# Mutating a minibinder against a Bifidobacterium longum AAA superfamily ATPase

Target ATPase sequence: MEGVYERHIKPVLHDFAGKPFEGLCREWMWRESAAGRLPFRARAVGRWWDRQDEIDVMAVDNASDAAIVGEGKFRNAPVDRSVLNLLRDRAARTGIGQRTYLLFSLGGFDQSLIDDAAASQSDVQLVGIDELFHE

Starting minibinder, 73 residues: MREAENLEELLEIFDEPVIIVELIFPNGEVAPVILTKDPDTGDFSGFLLPFKPDGSLDYTLEEILKAKAIVYD

Structure prediction before any mutation:
Amino acid sequence: MEGVYERHIKPVLHDFAGKPFEGLCREWMWRESAAGRLPFRARAVGRWWDRQDEIDVMAVDNASDAAIVGEGKFRNAPVDRSVLNLLRDRAARTGIGQRTYLLFSLGGFDQSLIDDAAASQSDVQLVGIDELFHE
Amino acid sequence: MREAENLEELLEIFDEPVIIVELIFPNGEVAPVILTKDPDTGDFSGFLLPFKPDGSLDYTLEEILKAKAIVYD
Repeated sequence: MEGVYERHIKPVLHDFAGKPFEGLCREWMWRESAAGRLPFRARAVGRWWDRQDEIDVMAVDNASDAAIVGEGKFRNAPVDRSVLNLLRDRAARTGIGQRTYLLFSLGGFDQSLIDDAAASQSDVQLVGIDELFHE
Repeated sequence: MREAENLEELLEIFDEPVIIVELIFPNGEVAPVILTKDPDTGDFSGFLLPFKPDGSLDYTLEEILKAKAIVYD
């Protein structure tokens, strides 16, 4: 018998397969902002870039002195610490001093990231399949 | 109104610390970008935003740099 997963989650996964992963992450950020579950209410969500590199998803507050920066992986392999380390390096170039990091993954996360995200006052949040499609 | 054949040309000449630029991609899609230039180093960055709430931002850096650029005064 189909359960809650098949009725509510599986159809959303089909829609996910038809959209760029970056857009899904932006939609997640807007929903969480509206629900008051982000460190600040986002005023803009977009893609940041310079000559060297880019940040897939970035949300800024009204004064642009705080940012939420995100990196997403559209693959089955778990996201590891190297993805976070690279995102931190890229985000430092934005010049914004107060930063929260989001890692979006279809393939889960390695244990060291899970431990980091669970720590008190962590600046890292992990967003998996369940979180991306949670209404 | 300032116009450049591609964004890369505009990046070399703009002298404002912050400007808003409309990008026009070869597929006809339009997206605004907020350009920032560090006054001390001359380094720049861009914050590309969707023109429509559900608009795509699935462009490579090369595609962004080659998009036609318009600045409205």

The site centers on a target strand running from Arg43 to Asp50, with a helix carrying Arg26 nearby. The binder's fourth strand pairs with it through backbone hydrogen bonds, Gly46 to target Trp49 and Leu48 to target Arg47. Binder Phe47 rests on a patch that includes target Trp48, Met58 and Val60, while several hydrophobic binder residues surround target Trp49.

Structures and outcomes alike are computed rather than measured, with each effect judged by comparing how the predicted interfaces score. Each step starts from the best design so far.

## Step 1: F44D, S45R

F44D and S45R bring a large predicted loss and are dropped. Binder Phe44 lies against target Trp49 and Arg51, and Ser45 against target Trp48 and Asp50. With charges at both positions, the model cannot place the binder reliably, so there are no new contacts to interpret.

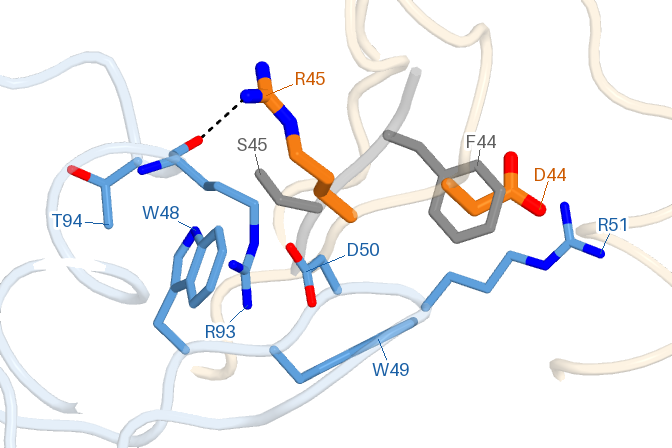
F44D and S45R near target Trp48, Trp49, Asp50 and Arg51, with old side chains gray, new ones orange and target residues blue. Dashes in these pictures mark polar contacts in a single prediction; the description keeps to bonds found in a majority of the models.

## Step 2: K52E, L61M

With K52E and L61M, the design comes out far ahead in the prediction, and both are kept. Binder Met61, in the second helix, meets target Trp49 as leucine did, while loop position 52 has no lasting contact either way. The contacts leave the gain unexplained, though flexible methionine may fit the indole better, or glutamate may suit the site's arginines from a distance.

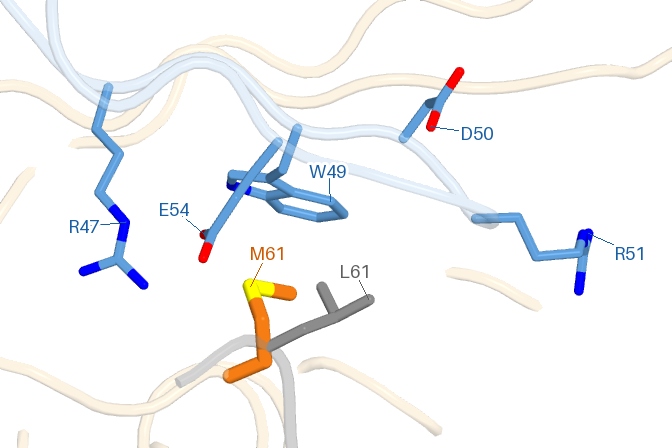
L61M beside target Arg47, Trp49 and Glu54.

## Step 3: P50S, D54G

P50S and D54G are computed to be favorable and carry forward. Binder Pro50 only grazed the target, whereas Ser50 forms a backbone hydrogen bond with target Val45, plausibly using the amide hydrogen that proline lacks. Binder Gly54 bonds through its backbone to target Glu27, where aspartate had no partner. Binder Pro53 also reaches target Trp30, and binder Asp58 gains a salt bridge to target Arg26.

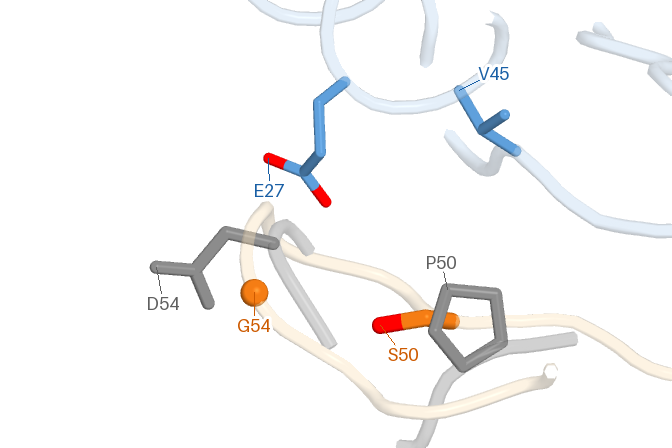
P50S and D54G with target Glu27 and Val45, the old binder overlaid on the new pose.

## Step 4: L11V, F44A, L57V, D58E

The variant with L11V, F44A, L57V and D58E is inferior by the score and is set aside. Binder Val57 and Glu58 preserve their predecessors' contacts, and position 11 is by now off the interface. Ala44 only brushes target Arg51, which phenylalanine leaned on. Trimming several hydrophobic side chains may loosen the binder's own packing, but no mutation is isolated.

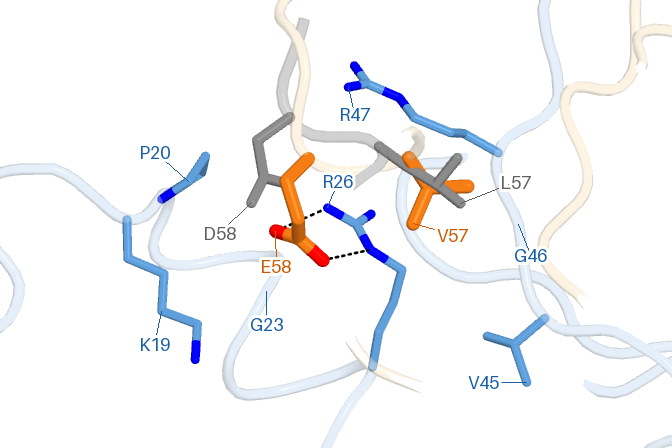
L57V and D58E near target Arg26, Gly46 and Arg47.

## Step 5: L7K, S50R, E52K, M61L

L7K, S50R, E52K and M61L make the design much less likely to bind, by the model, and none is kept. Binder Lys7 loses leucine's contact with target Trp49, while Arg50 retains the backbone bond to target Val45. The other two mutations undo step 2, which may explain the drop, as may added positive charge facing an arginine-rich site.

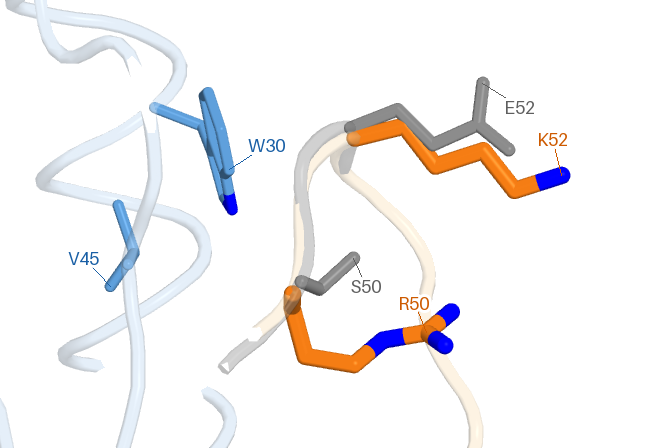
S50R and E52K with target Trp30 and Val45.

## Step 6: L11Q, F47L, L48N, L49I

Together, L11Q, F47L, L48N and L49I come out far behind in the prediction and are discarded. Binder Leu47 and Ile49 reach the same target residues as before, though leucine probably fills the patch less fully than a ring. Binder Asn48 keeps its backbone pairing but trades side-chain packing against target Arg47 for a hydrogen bond to target Trp49, perhaps a poor exchange in hydrophobic surroundings.

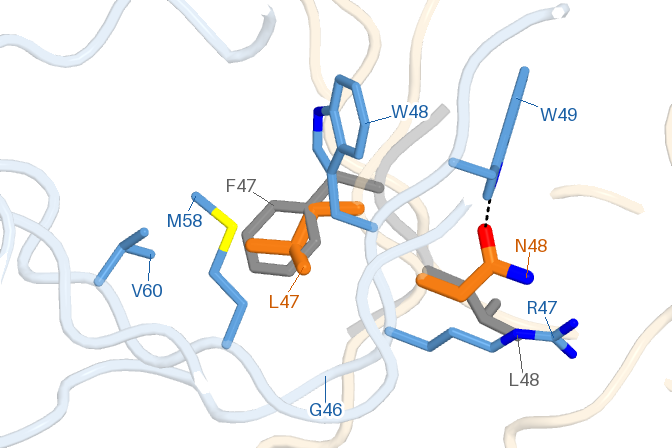
F47L and L48N against target Arg47, Trp48, Trp49, Met58 and Val60.

## Step 7: L11Q, S50H, D58E, Y59R

L11Q, S50H, D58E and Y59R are computed to be strongly unfavorable and are not retained. New contacts do appear, from binder Gln11 to target Trp49 and from binder His50 to target Trp30. However, binder Gly54 loses its bond to target Glu27, and binder Leu57 leaves target Arg26 and Gly46, suggesting that the loop is unseated.

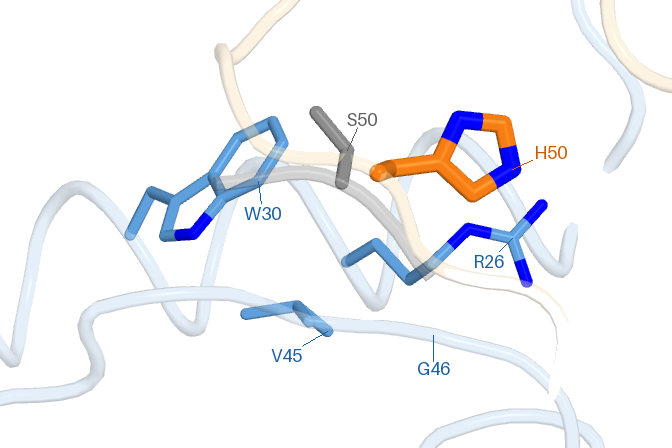
S50H among target Arg26, Trp30, Val45 and Gly46.

## Step 8: F51E, D58N

The pair F51E and D58N gives a large predicted loss, leaving the best design so far unchanged. Binder Glu51 gives up phenylalanine's contact with target Ala44. Binder Asn58 lies against target Pro20, and the salt bridge to target Arg26 is gone, as is the bond from binder Gly54 to target Glu27. The loop seems to lose its hold on the target helix.

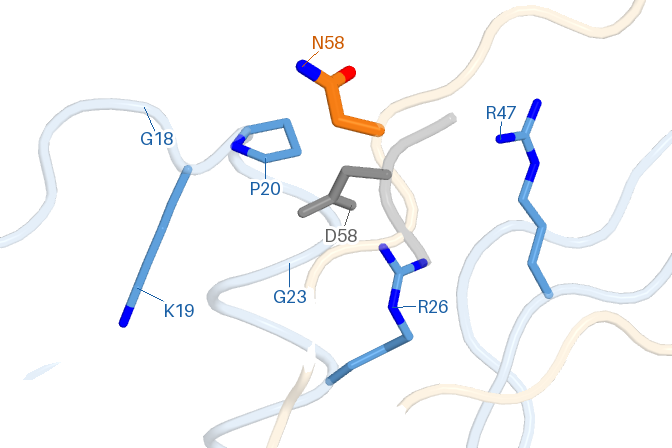
D58N near target Lys19, Pro20 and Arg26.

## Step 9: G42A, D43S, S50A, D58T

Combining G42A, D43S, S50A and D58T yields a design far inferior by the score, and all are dropped. Binder Ala50 still pairs with target Val45, and positions 42 and 43 lose only glancing contact with target Arg51. Binder Thr58 offers nothing in place of the salt bridge to target Arg26, the likeliest visible cause.

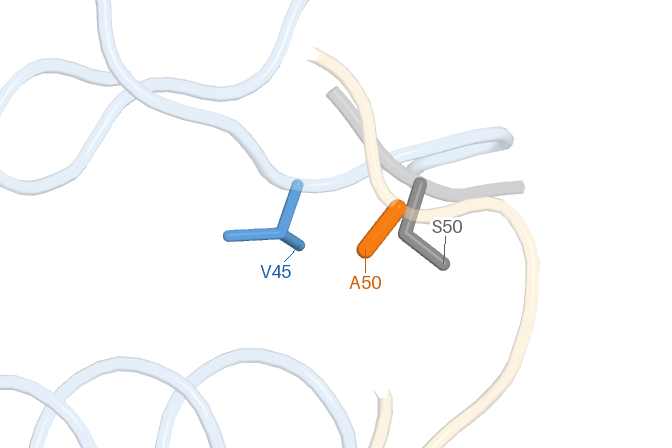
S50A opposite target Val45.

## Step 10: P53M, G54F

P53M and G54F put the design far behind in the prediction and are rejected. Binder Met53 maintains contact with target Trp30 and adds target Arg31, but Phe54 lacks glycine's backbone bond to target Glu27. Proline and glycine favor distinctive backbone angles, so replacing both may reshape the turn.

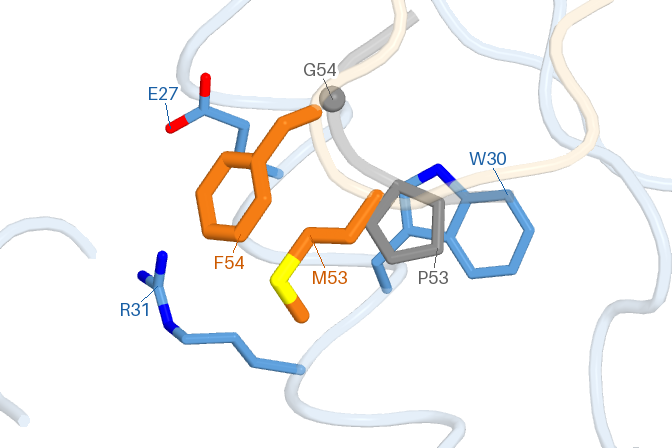
P53M and G54F beside target Glu27, Trp30 and Arg31.

## Step 11: L49V, E52G

By the model, L49V and E52G make binding much less likely, so neither stays. The binder shifts, and its Val49 pairs with the backbone of target Arg47, whereas leucine touched target Ala44. Binder Leu7, Phe44 and Ser45 lose target Trp49, Arg51 and Trp48, respectively. The strands appear to have slipped out of their earlier register.

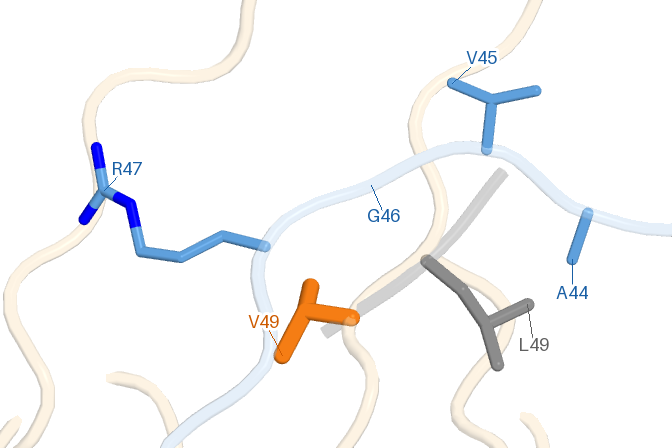
L49V along target Ala44, Val45, Gly46 and Arg47.

## Step 12: F44E, F47V, S50Y, I64D

F44E, F47V, S50Y and I64D are computed to be highly unfavorable and are discarded. No dependable bound arrangement emerges. Judging from the old contacts alone, shrinking binder Phe47 could uncover target Met58 and Val60, while binder Asp64 would put a charge where isoleucine met target Trp49.

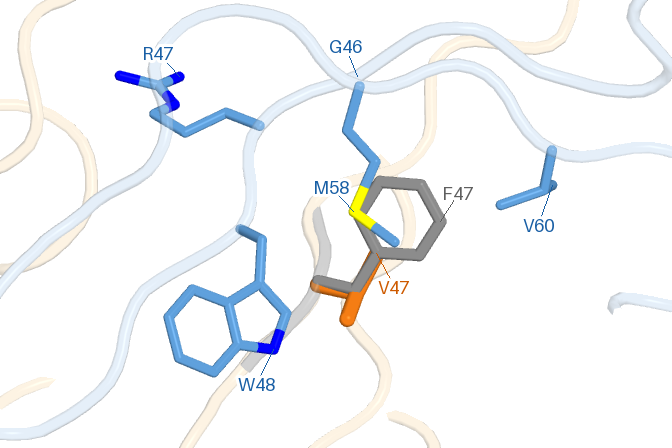
F47V with target Trp48, Met58 and Val60.

## Step 13: F44T, L49Y, F51E, D58N

F44T, L49Y, F51E and D58N produce a predicted gain and are all adopted. Binder Asn58 replaces the salt bridge to target Arg26 with a hydrogen bond and also touches target Lys19. Binder Tyr49 stays on target Ala44, while Thr44 and Glu51 make only light contact.

F51E and D58N alone fall far behind in step 8, so F44T, L49Y or both change their effect. A mutation's value can depend on its neighbors.

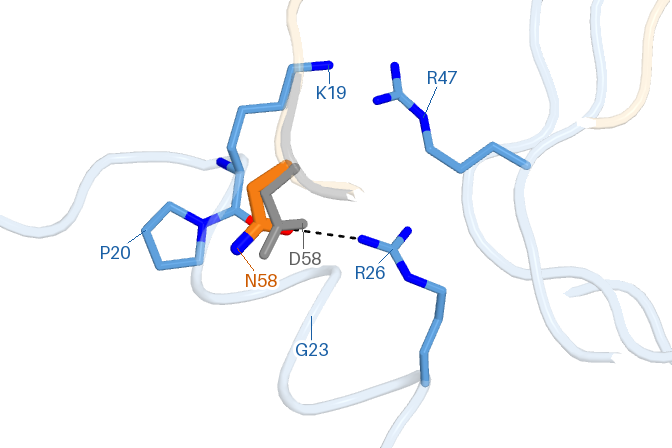
D58N with target Lys19, Pro20, Gly23 and Arg26.

## Step 14: E3I, T36K, S56N, Y72N

With E3I, T36K, S56N and Y72N, the design is superior by the score and becomes the best so far. Binder Lys36 just reaches target Thr94, and the other three positions have no consistent target contact before or after. These contacts do not account for the gain.

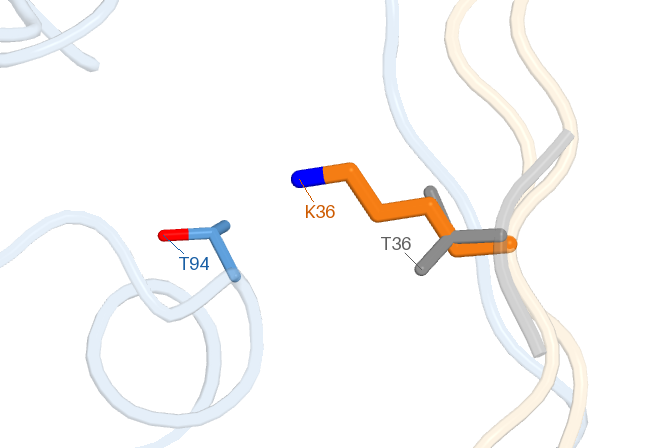
T36K near target Thr94.

## Step 15: S45D, L48V, E51R, P53Y

S45D, L48V, E51R and P53Y come out behind in the prediction and are not kept. In the best design so far, binder Glu51 now forms a salt bridge with target Arg43, and Arg51 in its place brings like charges together, a plausible penalty. The other mutated positions keep their partners, but the backbone bonds from binder Gly54 and Leu57 to target Glu27 and Arg47 disappear.

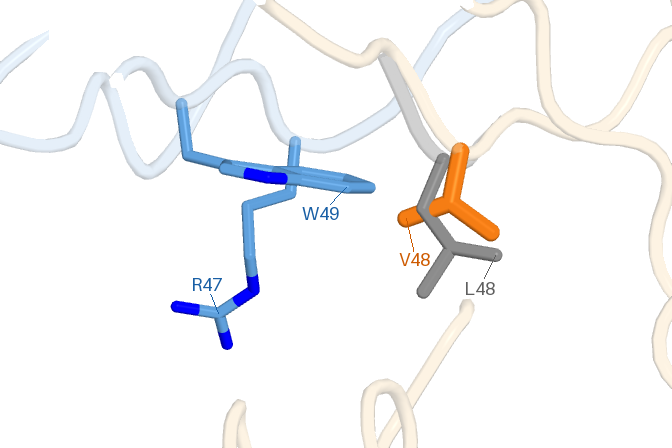
L48V beside target Arg47 and Trp49.

## Step 16: S45T, G46A, S50P, E52S

The set S45T, G46A, S50P and E52S causes a large predicted loss and is dropped. Binder Thr45 and Ala46 retain the existing contacts. Binder Pro50 forfeits the backbone bond to target Val45, consistent with step 3, and the salt bridge from binder Glu51 to target Arg43 also goes. Shorter strand pairing probably contributes.

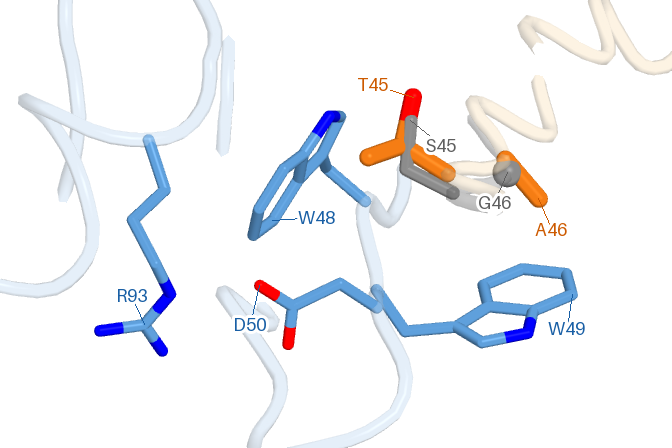
S45T and G46A against target Trp48, Trp49 and Asp50.

## Step 17: L57V, T60V

L57V and T60V leave the prediction essentially level and are not adopted. Binder Val57 still touches target Arg26 but lacks the backbone bond to target Arg47, and binder Val60 only skims target Lys19, where threonine made fuller contact. The lost interactions seem to matter little here.

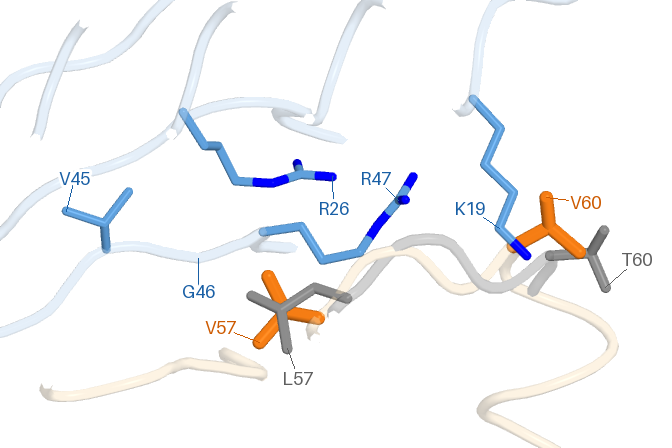
L57V and T60V near target Lys19, Arg26 and Arg47.

## The best design and what the target favors

The best design overall comes from step 14 and carries the mutations of steps 2, 3, 13 and 14. It is far ahead of the start in the prediction, with a confidently modelled interface.

Final sequence: MRIAENLEELLEIFDEPVIIVELIFPNGEVAPVILKKDPDTGDTSGFLYSEEPGGNLNYTMEEILKAKAIVND

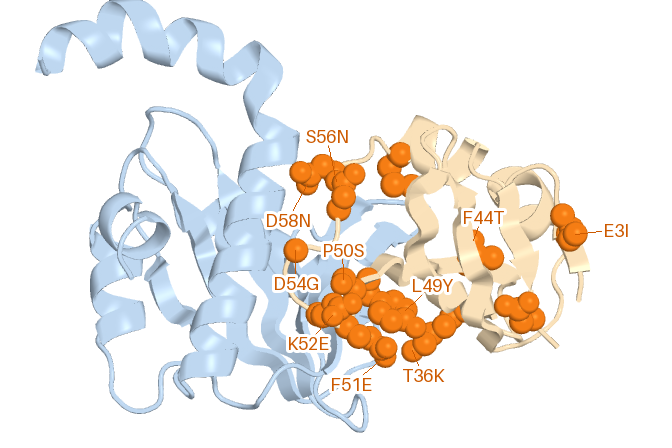
The final complex, with the target pale blue, the binder pale orange and side chains that differ from the start as orange spheres.

The predictions favor a binder strand whose Gly46, Leu48 and Ser50 pair with target Trp49, Arg47 and Val45. Around it, they favor aromatic Phe47 over target Trp48, Met58 and Val60, and hydrophobic side chains at binder positions 33, 48, 61 and 64 around target Trp49.

In the binder's loop, the preferred arrangement has acidic Glu51 facing target Arg43, a Pro53 and Gly54 turn at target Trp30 and Glu27, and both an aliphatic residue at 57 and a hydrogen-bond acceptor at 58 engaging target Arg26.

The predictions disfavor designs with proline at binder position 50, positive charges at 50 to 52, a smaller residue at 47, or bulky replacements in the turn. Because every step combines mutations, these preferences for single positions remain inferences.